# Reading a nanobody interface, one mutation at a time

The starting design is a 119-residue nanobody modelled against a ribbon-helix-helix domain-containing protein from Elstera. All structures and binding effects here come from computational prediction, not from experiments at the bench.

Target sequence: MPTHPDTRPPRRASPLLSDSTLRCQTVRIGTRRTSLRLEPEMWDALETITRLTGRSLPQVMTDIDLYRQQSSLTSAVRVVILKFFRAAALDSAAPPTHWLDSAIRPPRATPPERQRA

Starting nanobody, numbered sequentially rather than by an antibody scheme: QVKLQESGGGLVQPGGSLRLSCASSVPSFEYYNLGWYRQAPGKQRELVAGINPFGVPNYADSVKGRFTISRDDAKNTVFLQMNSLTTEDTAVYYCNAKRWYKDKEYDYWGQGTQVTVSS

Modelled complex:
Amino acid sequence: MPTHPDTRPPRRASPLLSDSTLRCQTVRIGTRRTSLRLEPEMWDALETITRLTGRSLPQVMTDIDLYRQQSSLTSAVRVVILKFFRAAALDSAAPPTHWLDSAIRPPRATPPERQRA
Amino acid sequence: QVKLQESGGGLVQPGGSLRLSCASSVPSFEYYNLGWYRQAPGKQRELVAGINPFGVPNYADSVKGRFTISRDDAKNTVFLQMNSLTTEDTAVYYCNAKRWYKDKEYDYWGQGTQVTVSS
């Protein structure tokens, strides 16, 4: 007779708890609203970005949406968060607004200013 | 009221050490980029060391390996440990706290403290 309940240790967390780590929030982008699902750590990171830069969450999201091109909004937001905090370590002397702007726009994309020389 | 106050300057022999402190009364100190600048007579003021809100430092090439910047956000204080000093380090040292918030720049400077390295 098998000692069935003691030999089957479920070592992993419930799939429902893992799937429920996403938090859905409605954000404003320009004049429209959209729902965005991110991990709490990502919402925390966005709050830190707003506190360091003083830019509102709608402003940050509008800029991300403007420059994301073919990426989904969710994917673009995660990449901006990654780039922002990476810049804090690698371009540490720059102001946080520079980290954010660099994270949203590629540095090469701006045409050179030629008429002001 | 003074927002930043440096201390710890003085006269020291070559090869010696000093520790500068800068006490701050700015609100939300933890969100500031902090820095030490110096100005020798007849020269432009130059960045010596900076430290961002995450505690990541940056240094001028001339002081790298000899100077260490640190911050204590609980005490609203930034420090500069200066080791292996040479006469080229003689200058007035200024504390700086800088923040961009809502597209405005908040930029505070201390009065400066004299560091003199001389035999």
């Amino acid at each position: 007779m098998p000692t069935h309940p003691d030999t089957r240790p479920p070592r992993r967390a419930s799939p429902l708890l893992s799937d429920s780590t996403l938090r859905c929030q409605t954000v404003r982008i320009g004049t429209r609203r959209t729902s965005l699902r991110l991990e709490p750590e990502m919402w925390d990171a966005l709050e830190t970005i707003t506190r360091l830069t003083g830019r509102s969450l709608p402003q940050v999201m509008t800029d991300i949406d403007l420059y994301r091109q073919q990426s989904s909004l969710t994917s673009a937001v995660r990449v901006v968060i990654l780039k922002f905090f990476r810049a804090a370590a690698l371009d540490s002397a720059a102001p946080p607004t520079h980290w954010l702007d660099s994270a949203i726009r590629p540095p090469r994309a701006t045409p050179p200013e030629r008429q002001r020389a | 009221q003074v927002k930043l106050q440096e201390s710890g300057g003085g006269l020291v022999q070559p090869g010696g050490s000093l520790r500068l402190s800068c006490a701050s009364s700015v609100p939300s100190f933890e969100y500031y980029n902090l820095g030490w600048y110096r100005q020798a007579p007849g020269k432009q003021r130059e960045l010596v060391a900076g430290i961002n809100p995450f505690g990541v430092p940056n240094y001028a090439d001339s002081v790298k390996g000899r100077f260490t910047i640190s911050r204590d956000d609980a005490k609203n204080t930034v420090f500069l440990q200066m080791n292996s000093l040479t006469t080229e380090d003689t200058a007035v040292y200024y504390c700086n706290a800088k923040r961009w918030y809502k597209d405005k720049e908040y930029d505070y400077w201390g009065q400066g403290t004299q560091v003199t390295v001389s035999s």

All three binding loops reach the target. In CDR1, Tyr31 rests on the target's Arg51 and Leu52. CDR2 sets Phe54 in a largely hydrophobic patch between helices, while CDR3 lies across the target's Thr53 to Arg55 stretch and reaches its Pro95 and Thr97. Each candidate changes one nanobody residue in the current lead, which at first is this design.

## The loops around the target's Arg51 to Gly54

Q: The binder's Lys102 sits against the target's Gly54 and shares a backbone hydrogen bond with its Thr53. Can you tell me whether K102I improves or worsens binding?

A: It worsens predicted binding greatly, and the candidate cannot be placed reliably. A branched, hydrophobic side chain may suit this polar stretch of loop poorly. The starting design stays.

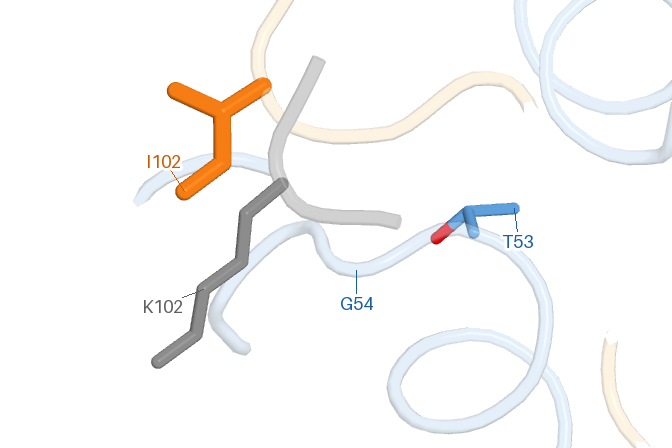
K102I beside the target's Thr53 and Gly54, with the old side chain gray, the new one orange and target residues blue. In every panel, a dashed line is a polar contact in that particular model; the text follows the consensus of the predictions, so the two can differ.

Q: Tyr31 leans on the target's Arg51 and Leu52. If you don't mind my asking, does Y31L reduce the binder's hold?

A: No, the predicted hold becomes firmer, and this becomes the current lead. Leu31 keeps both partners, and the binder's Glu30 gains a salt bridge to the target's Arg51, though Asn52 loses touch with the target's Ser92. The compact leucine may let the charged pair meet.

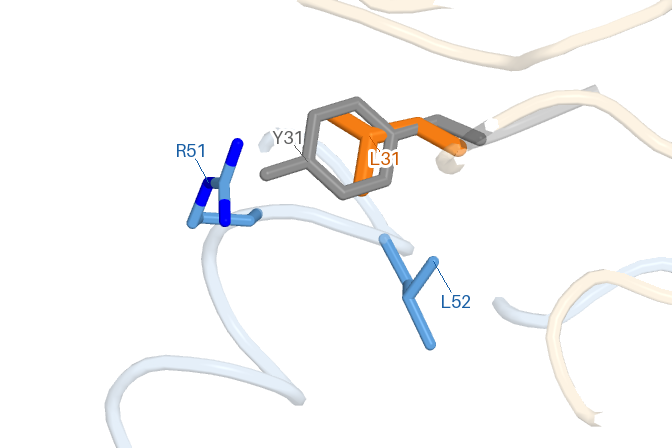
Y31L with the target's Arg51 and Leu52.

Q: Tyr101 lies against the target's Gly54. Does Y101T make this a weaker binder?

A: No, predicted binding is about unchanged. Thr101 still meets Gly54, and the binder's Lys102 now touches the target's Gln59. The aromatic ring appears dispensable, but with no clear gain the lead keeps it.

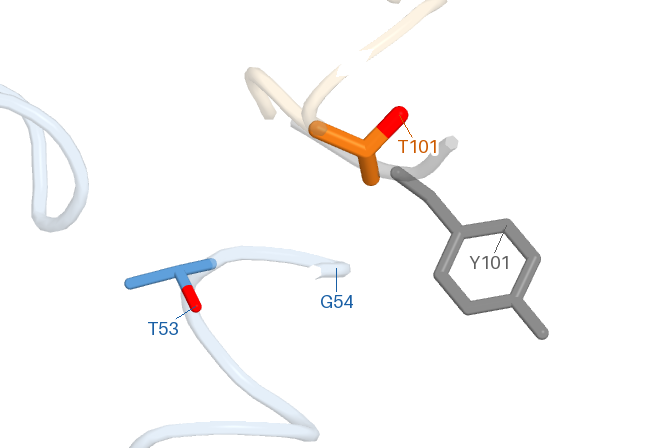
Y101T near the target's Thr53 and Gly54.

Q: Over in CDR2, Asn52 hydrogen-bonds to the backbone of the target's Ala88 and rests on its Trp99. Briefly: N52Q and binding?

A: The prediction says it is badly impaired, with no trustworthy arrangement of the complex. Glutamine offers the same amide one carbon farther out, which suggests that exact reach matters here. Asn52 stays.

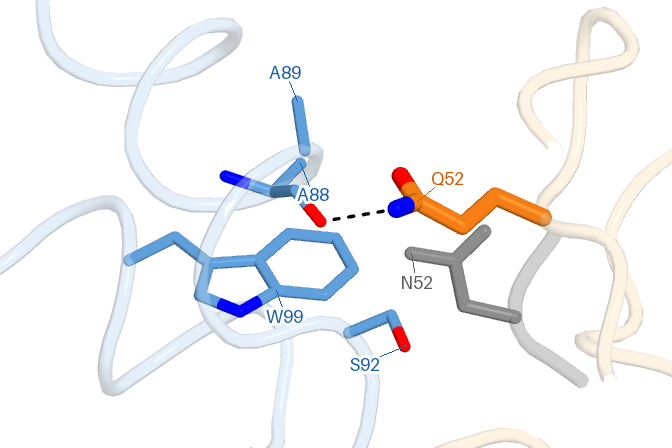
N52Q among the target's Ala88, Ala89, Ser92 and Trp99.

Q: In the current lead, Lys102 only grazes the target's Gly54. Could K102Q weaken the interaction?

A: Unlikely; it is predicted to stay similar. Gln102 adds a hydrogen bond to the Gly54 backbone, too little to displace the lead. Unlike isoleucine, both lysine and glutamine are flexible with polar tips, which may matter more than charge.

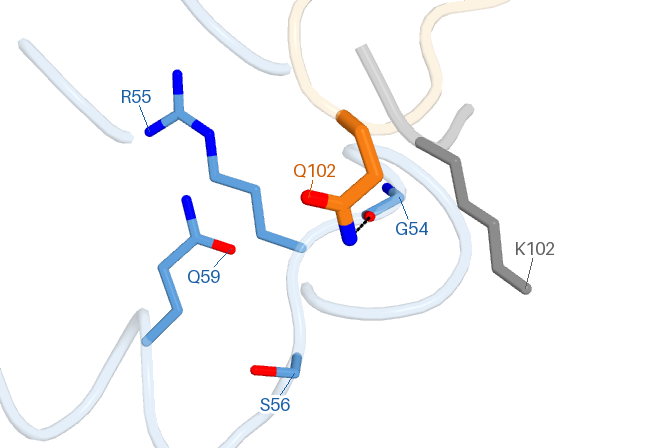
K102Q alongside the target's Gly54, Arg55, Ser56 and Gln59.

## The target's Pro95 loop and the facing helix

Q: Trp100 lies over the target's Pro95 and Thr97. How would you characterise the effect of W100K?

A: Very unfavourable: modelled binding suffers heavily. Lys100 merely brushes the target's Leu52, Thr53 and Thr97, and new contacts from Asn52 to the target's Ser92 and Lys102 to its Gly54 do not compensate. A thin, charged chain probably covers this surface poorly, so the mutation is dropped.

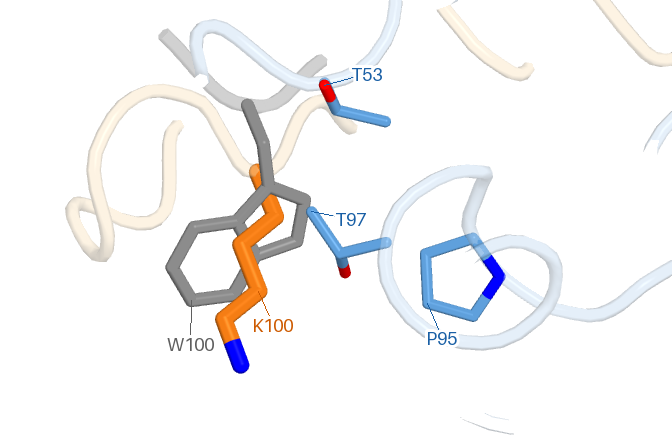
W100K with the target's Thr53, Pro95 and Thr97.

Q: Take the same Trp100, on the target's Pro95 and Thr97. Does W100I improve or worsen binding?

A: Neither; it looks neutral in the prediction. Ile100 keeps both contacts, and Lys102 settles against the target's Gly54. Nonpolar bulk seems sufficient in this setting, even without a ring. The lead retains tryptophan.

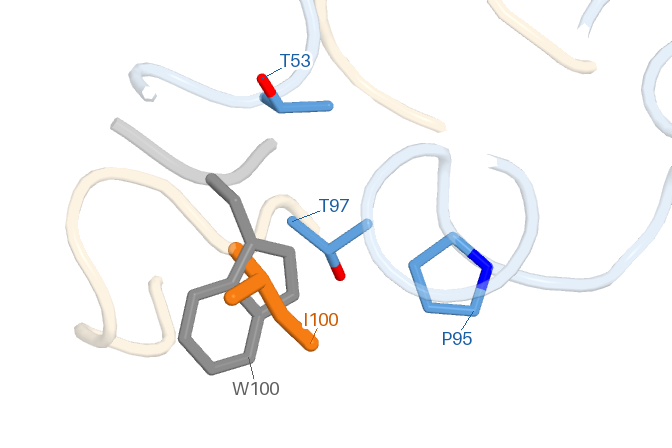
W100I against the target's Thr53, Pro95 and Thr97.

Q: Leu31 sits on the target's Arg51 and Leu52. May I ask whether L31F loosens the binder's hold?

A: Yes, the predicted hold is sharply reduced, and no dependable pose emerges. A rigid ring may fit less well than leucine, but the original tyrosine did dock, so size cannot explain the whole loss. Leu31 stays.

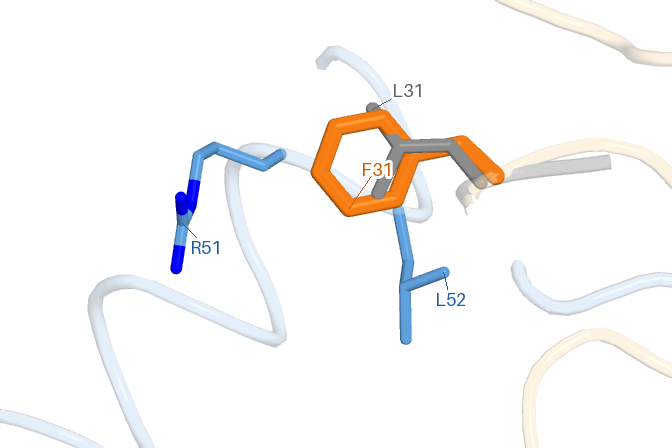
L31F next to the target's Arg51 and Leu52.

Q: Asn33 just skims the target's loop from Ala93 to Pro96. Does N33Q make the nanobody a weaker binder?

A: No, a stronger one by prediction, and it becomes the current lead. Gln33 hydrogen-bonds to the backbone of the target's Ala94 and presses against its Pro96. The extra carbon probably carries the amide across a gap that asparagine cannot span.

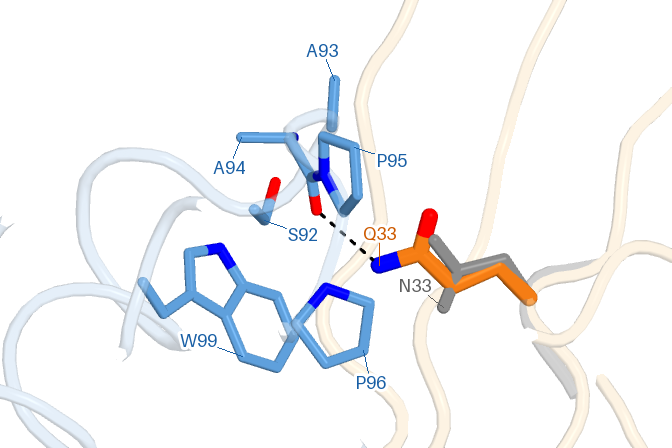
N33Q beside the target's Ser92 to Pro96 loop and Trp99.

## The target's Arg55 edge and the Leu52 surface

Q: Asp103 forms a salt bridge with the target's Arg55. In short: D103N and binding?

A: Predicted binding improves, and the mutation joins the lead. The salt bridge goes, but Asn103 hydrogen-bonds to the target's Gln59 and pairs backbone to backbone with its Gly54. Elsewhere, Gln33 and the Pro57 backbone gain hydrogen bonds to the target's Ser92, and Trp100 meets its Thr53. Giving up the charge pair may let the whole nanobody seat more closely.

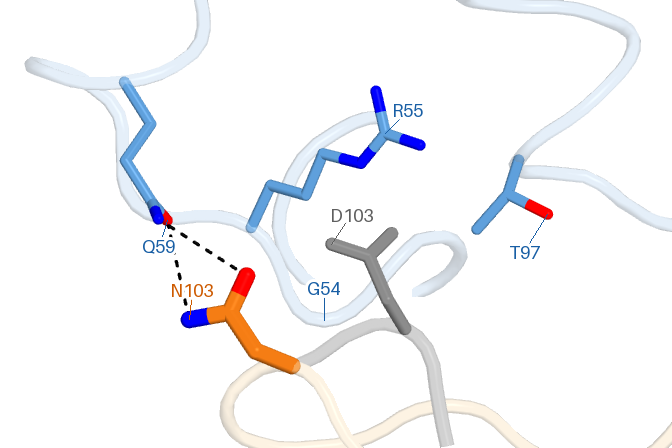
D103N with the target's Gly54, Arg55, Gln59 and Thr97.

Q: The binder's Pro53 rests on the target's Leu52. Could P53R weaken the interaction?

A: Yes, it is predicted to weaken it drastically, leaving the binding geometry uncertain. Arginine would bring positive charge near the target's Leu52 and Arg51, and losing proline may also loosen CDR2. Pro53 stays.

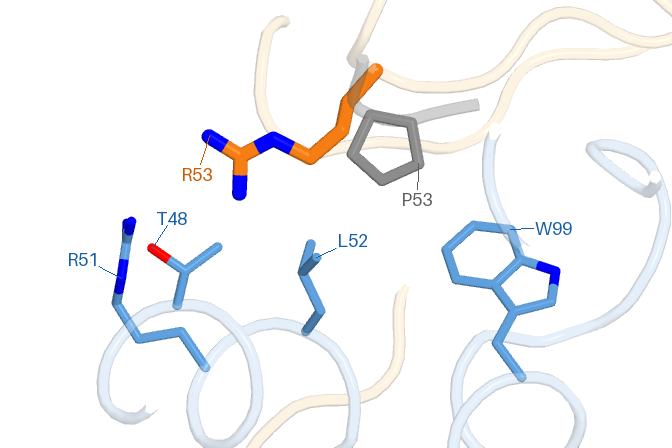
P53R near the target's Thr48, Arg51, Leu52 and Trp99.

## CDR2 and the target's Phe85 to Trp99 region

Q: Asn52 still bonds to the target's Ala88 backbone and touches its Trp99. How would you describe the effect of N52H?

A: Strongly unfavourable in the prediction, so it is set aside. His52 keeps both contacts and adds the target's Ser92. However, the backbone bonds from Pro57 to the target's Ser92 and Asn103 to its Gly54 vanish, as does Trp100's contact with its Thr53. The larger ring seems to nudge the whole binder out of position.

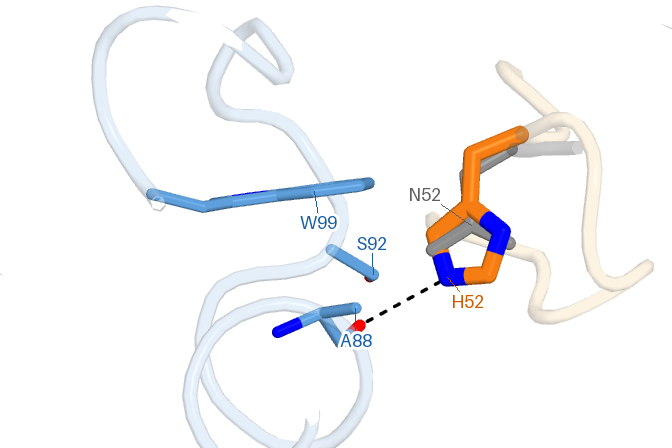
N52H with the target's Ala88, Ser92 and Trp99.

Q: Asn58 touches the target's Ala93. Can you say whether N58Y helps or harms binding?

A: Neither; the computed result is about level. Tyr58 covers the target's Ser92 as well as Ala93, so there appears to be room here but little reward for filling it. The lead is unchanged.

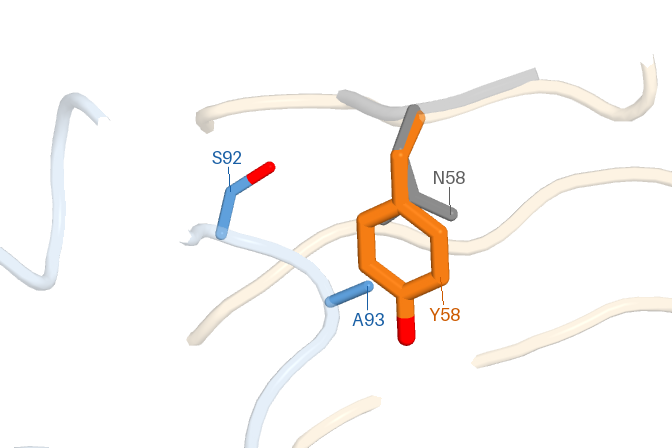
N58Y over the target's Ser92 and Ala93.

Q: Phe54 nestles among the target's Thr48, Leu52, Phe85, Ala88 and Trp99. I hope you don't mind my asking, but does F54Y reduce the hold?

A: Yes, the predicted hold falls steeply, and the model finds no convincing fit. The added hydroxyl probably lacks space or a hydrogen-bond partner in this mostly nonpolar pocket. Phe54 stays.

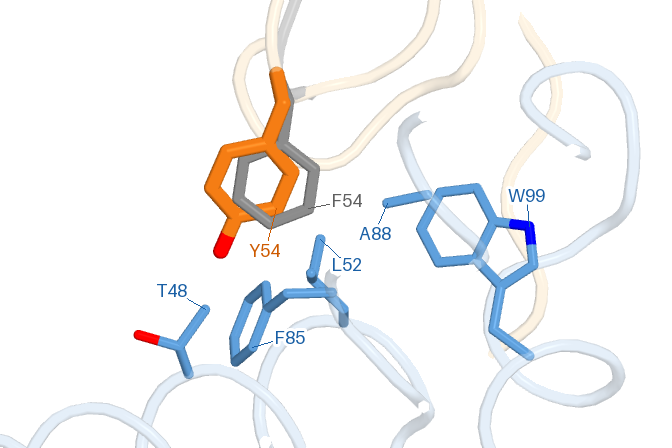
F54Y amid the target's Thr48, Leu52, Phe85, Ala88 and Trp99.

Q: With Asn52 linked to the target's Ala88 backbone and lying against its Trp99, does N52Y make a weaker binder?

A: Yes, a far weaker one by prediction, with no reliable docking. Tyrosine is likely too large for the site and cannot put its polar group where asparagine does. The lead stands.

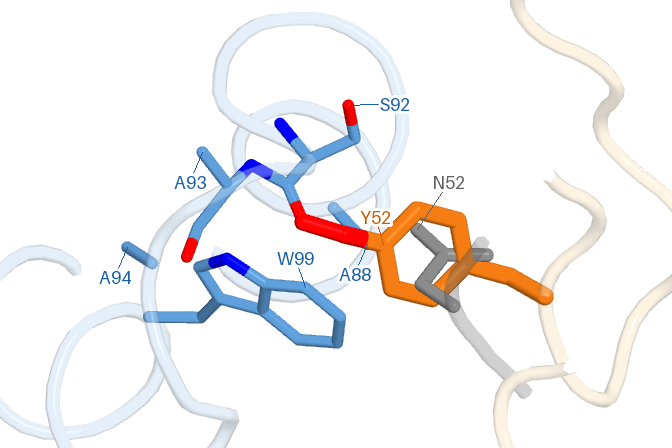
N52Y near the target's Ala88, Ser92, Ala93, Ala94 and Trp99.

Q: Start again from Asn52 and its contacts with the target's Ala88 and Trp99. Briefly: N52I and binding?

A: Modelled binding is severely impaired, and the pose is in doubt. Isoleucine is closer in size to asparagine, but it is branched near the backbone and its side chain cannot hydrogen-bond. The site seems to need both small size and polarity, so Asn52 remains.

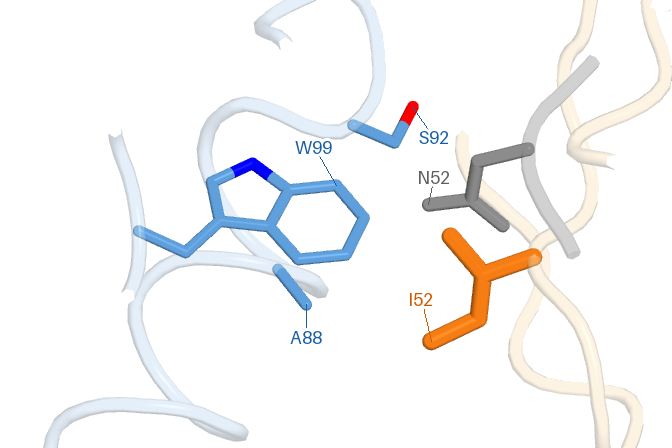
N52I beside the target's Ala88, Ser92 and Trp99.

## CDR3 along the target's Gly54

Q: Trp100 now contacts the target's Thr53, Pro95, Pro96 and Thr97, and its backbone bonds to the target's Gly54. Could W100V weaken the interaction?

A: Yes, it is expected to, and the lead keeps Trp100. Val100 retains only Thr97. Gln33 gains contact with the target's Pro96 and Arg99 bonds to its Arg51 backbone, but Glu30's salt bridge and the backbone bonds from Lys102 and Asn103 to the target's Gly54 are lost. Valine may be too small to brace the loop, though the neutral result for isoleucine comes from an earlier lead and is not strictly comparable.

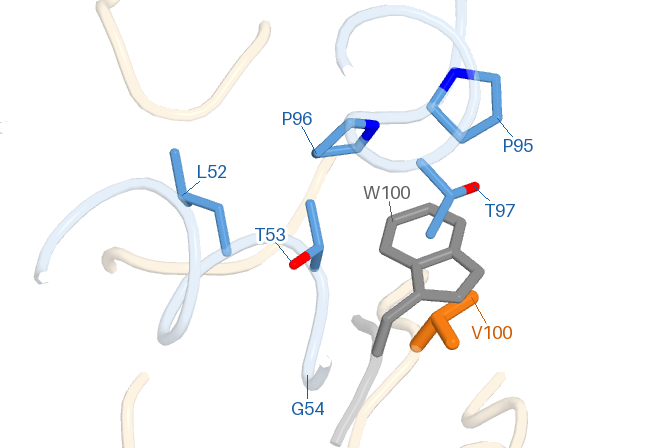
W100V with the target's Leu52 to Gly54 and Pro95 to Thr97.

Q: Asn103 hydrogen-bonds to the target's Gln59 and, backbone to backbone, to its Gly54. How would you characterise N103H?

A: Unfavourable: predicted binding suffers. His103 makes only glancing contact with Gln59, the Gly54 bond is gone, and Trp100 leaves the target's Thr53. The ring probably cannot reproduce the compact amide's geometry. Asn103 stays.

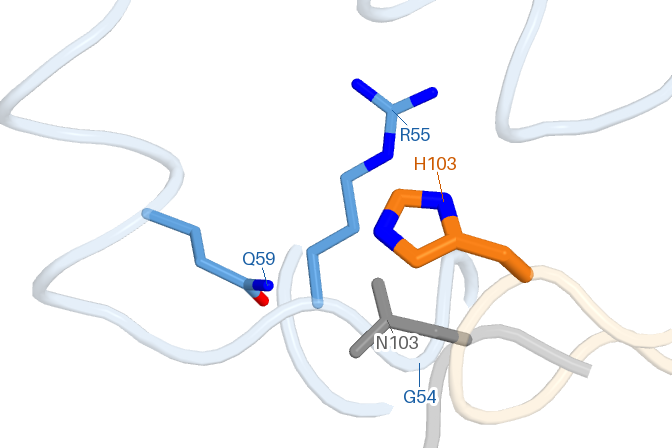
N103H near the target's Gly54, Arg55 and Gln59.

## What this target wants

The best design carries Y31L, N33Q and D103N. It is predicted to bind far better than the starting nanobody, with a confidently modelled interface.

Final sequence: QVKLQESGGGLVQPGGSLRLSCASSVPSFELYQLGWYRQAPGKQRELVAGINPFGVPNYADSVKGRFTISRDDAKNTVFLQMNSLTTEDTAVYYCNAKRWYKNKEYDYWGQGTQVTVSS

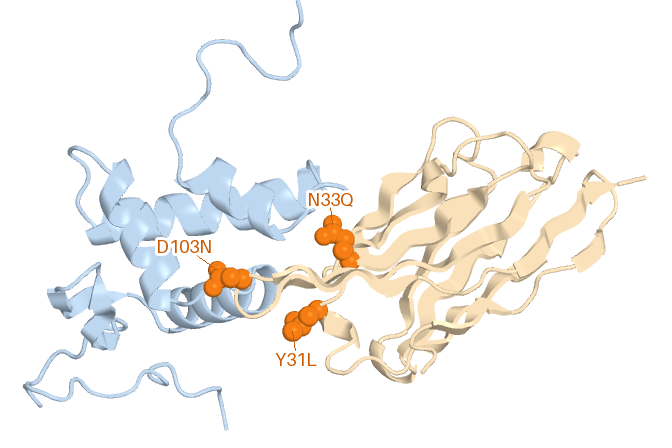
The whole final complex, with the target pale blue, the binder pale orange and the side chains that differ from the start as orange spheres.

The predictions favour keeping the binder's Asn52, Pro53 and Phe54 as the core: a short amide for the target's Ala88 backbone, a proline against its Leu52, and a plain aromatic ring in the pocket lined by its Phe85 and Trp99. Avoid longer, bulkier or nonpolar replacements at 52, arginine at 53 and a hydroxyl at 54.

In CDR1, they favour leucine over aromatics at 31, beside Glu30's salt bridge to the target's Arg51, and glutamine at 33 to reach the backbone of the target's Ser92 and Ala94.

In CDR3, they favour a substantial nonpolar side chain at 100, with lysine and valine falling short. Position 102 suits a flexible polar residue rather than isoleucine, and 103 prefers asparagine to aspartate or histidine. Binder positions 58 and 101 look more forgiving. Overall, the modelled target rewards snug nonpolar packing and well-placed hydrogen bonds to its backbone, even at the price of the salt bridge to its Arg55.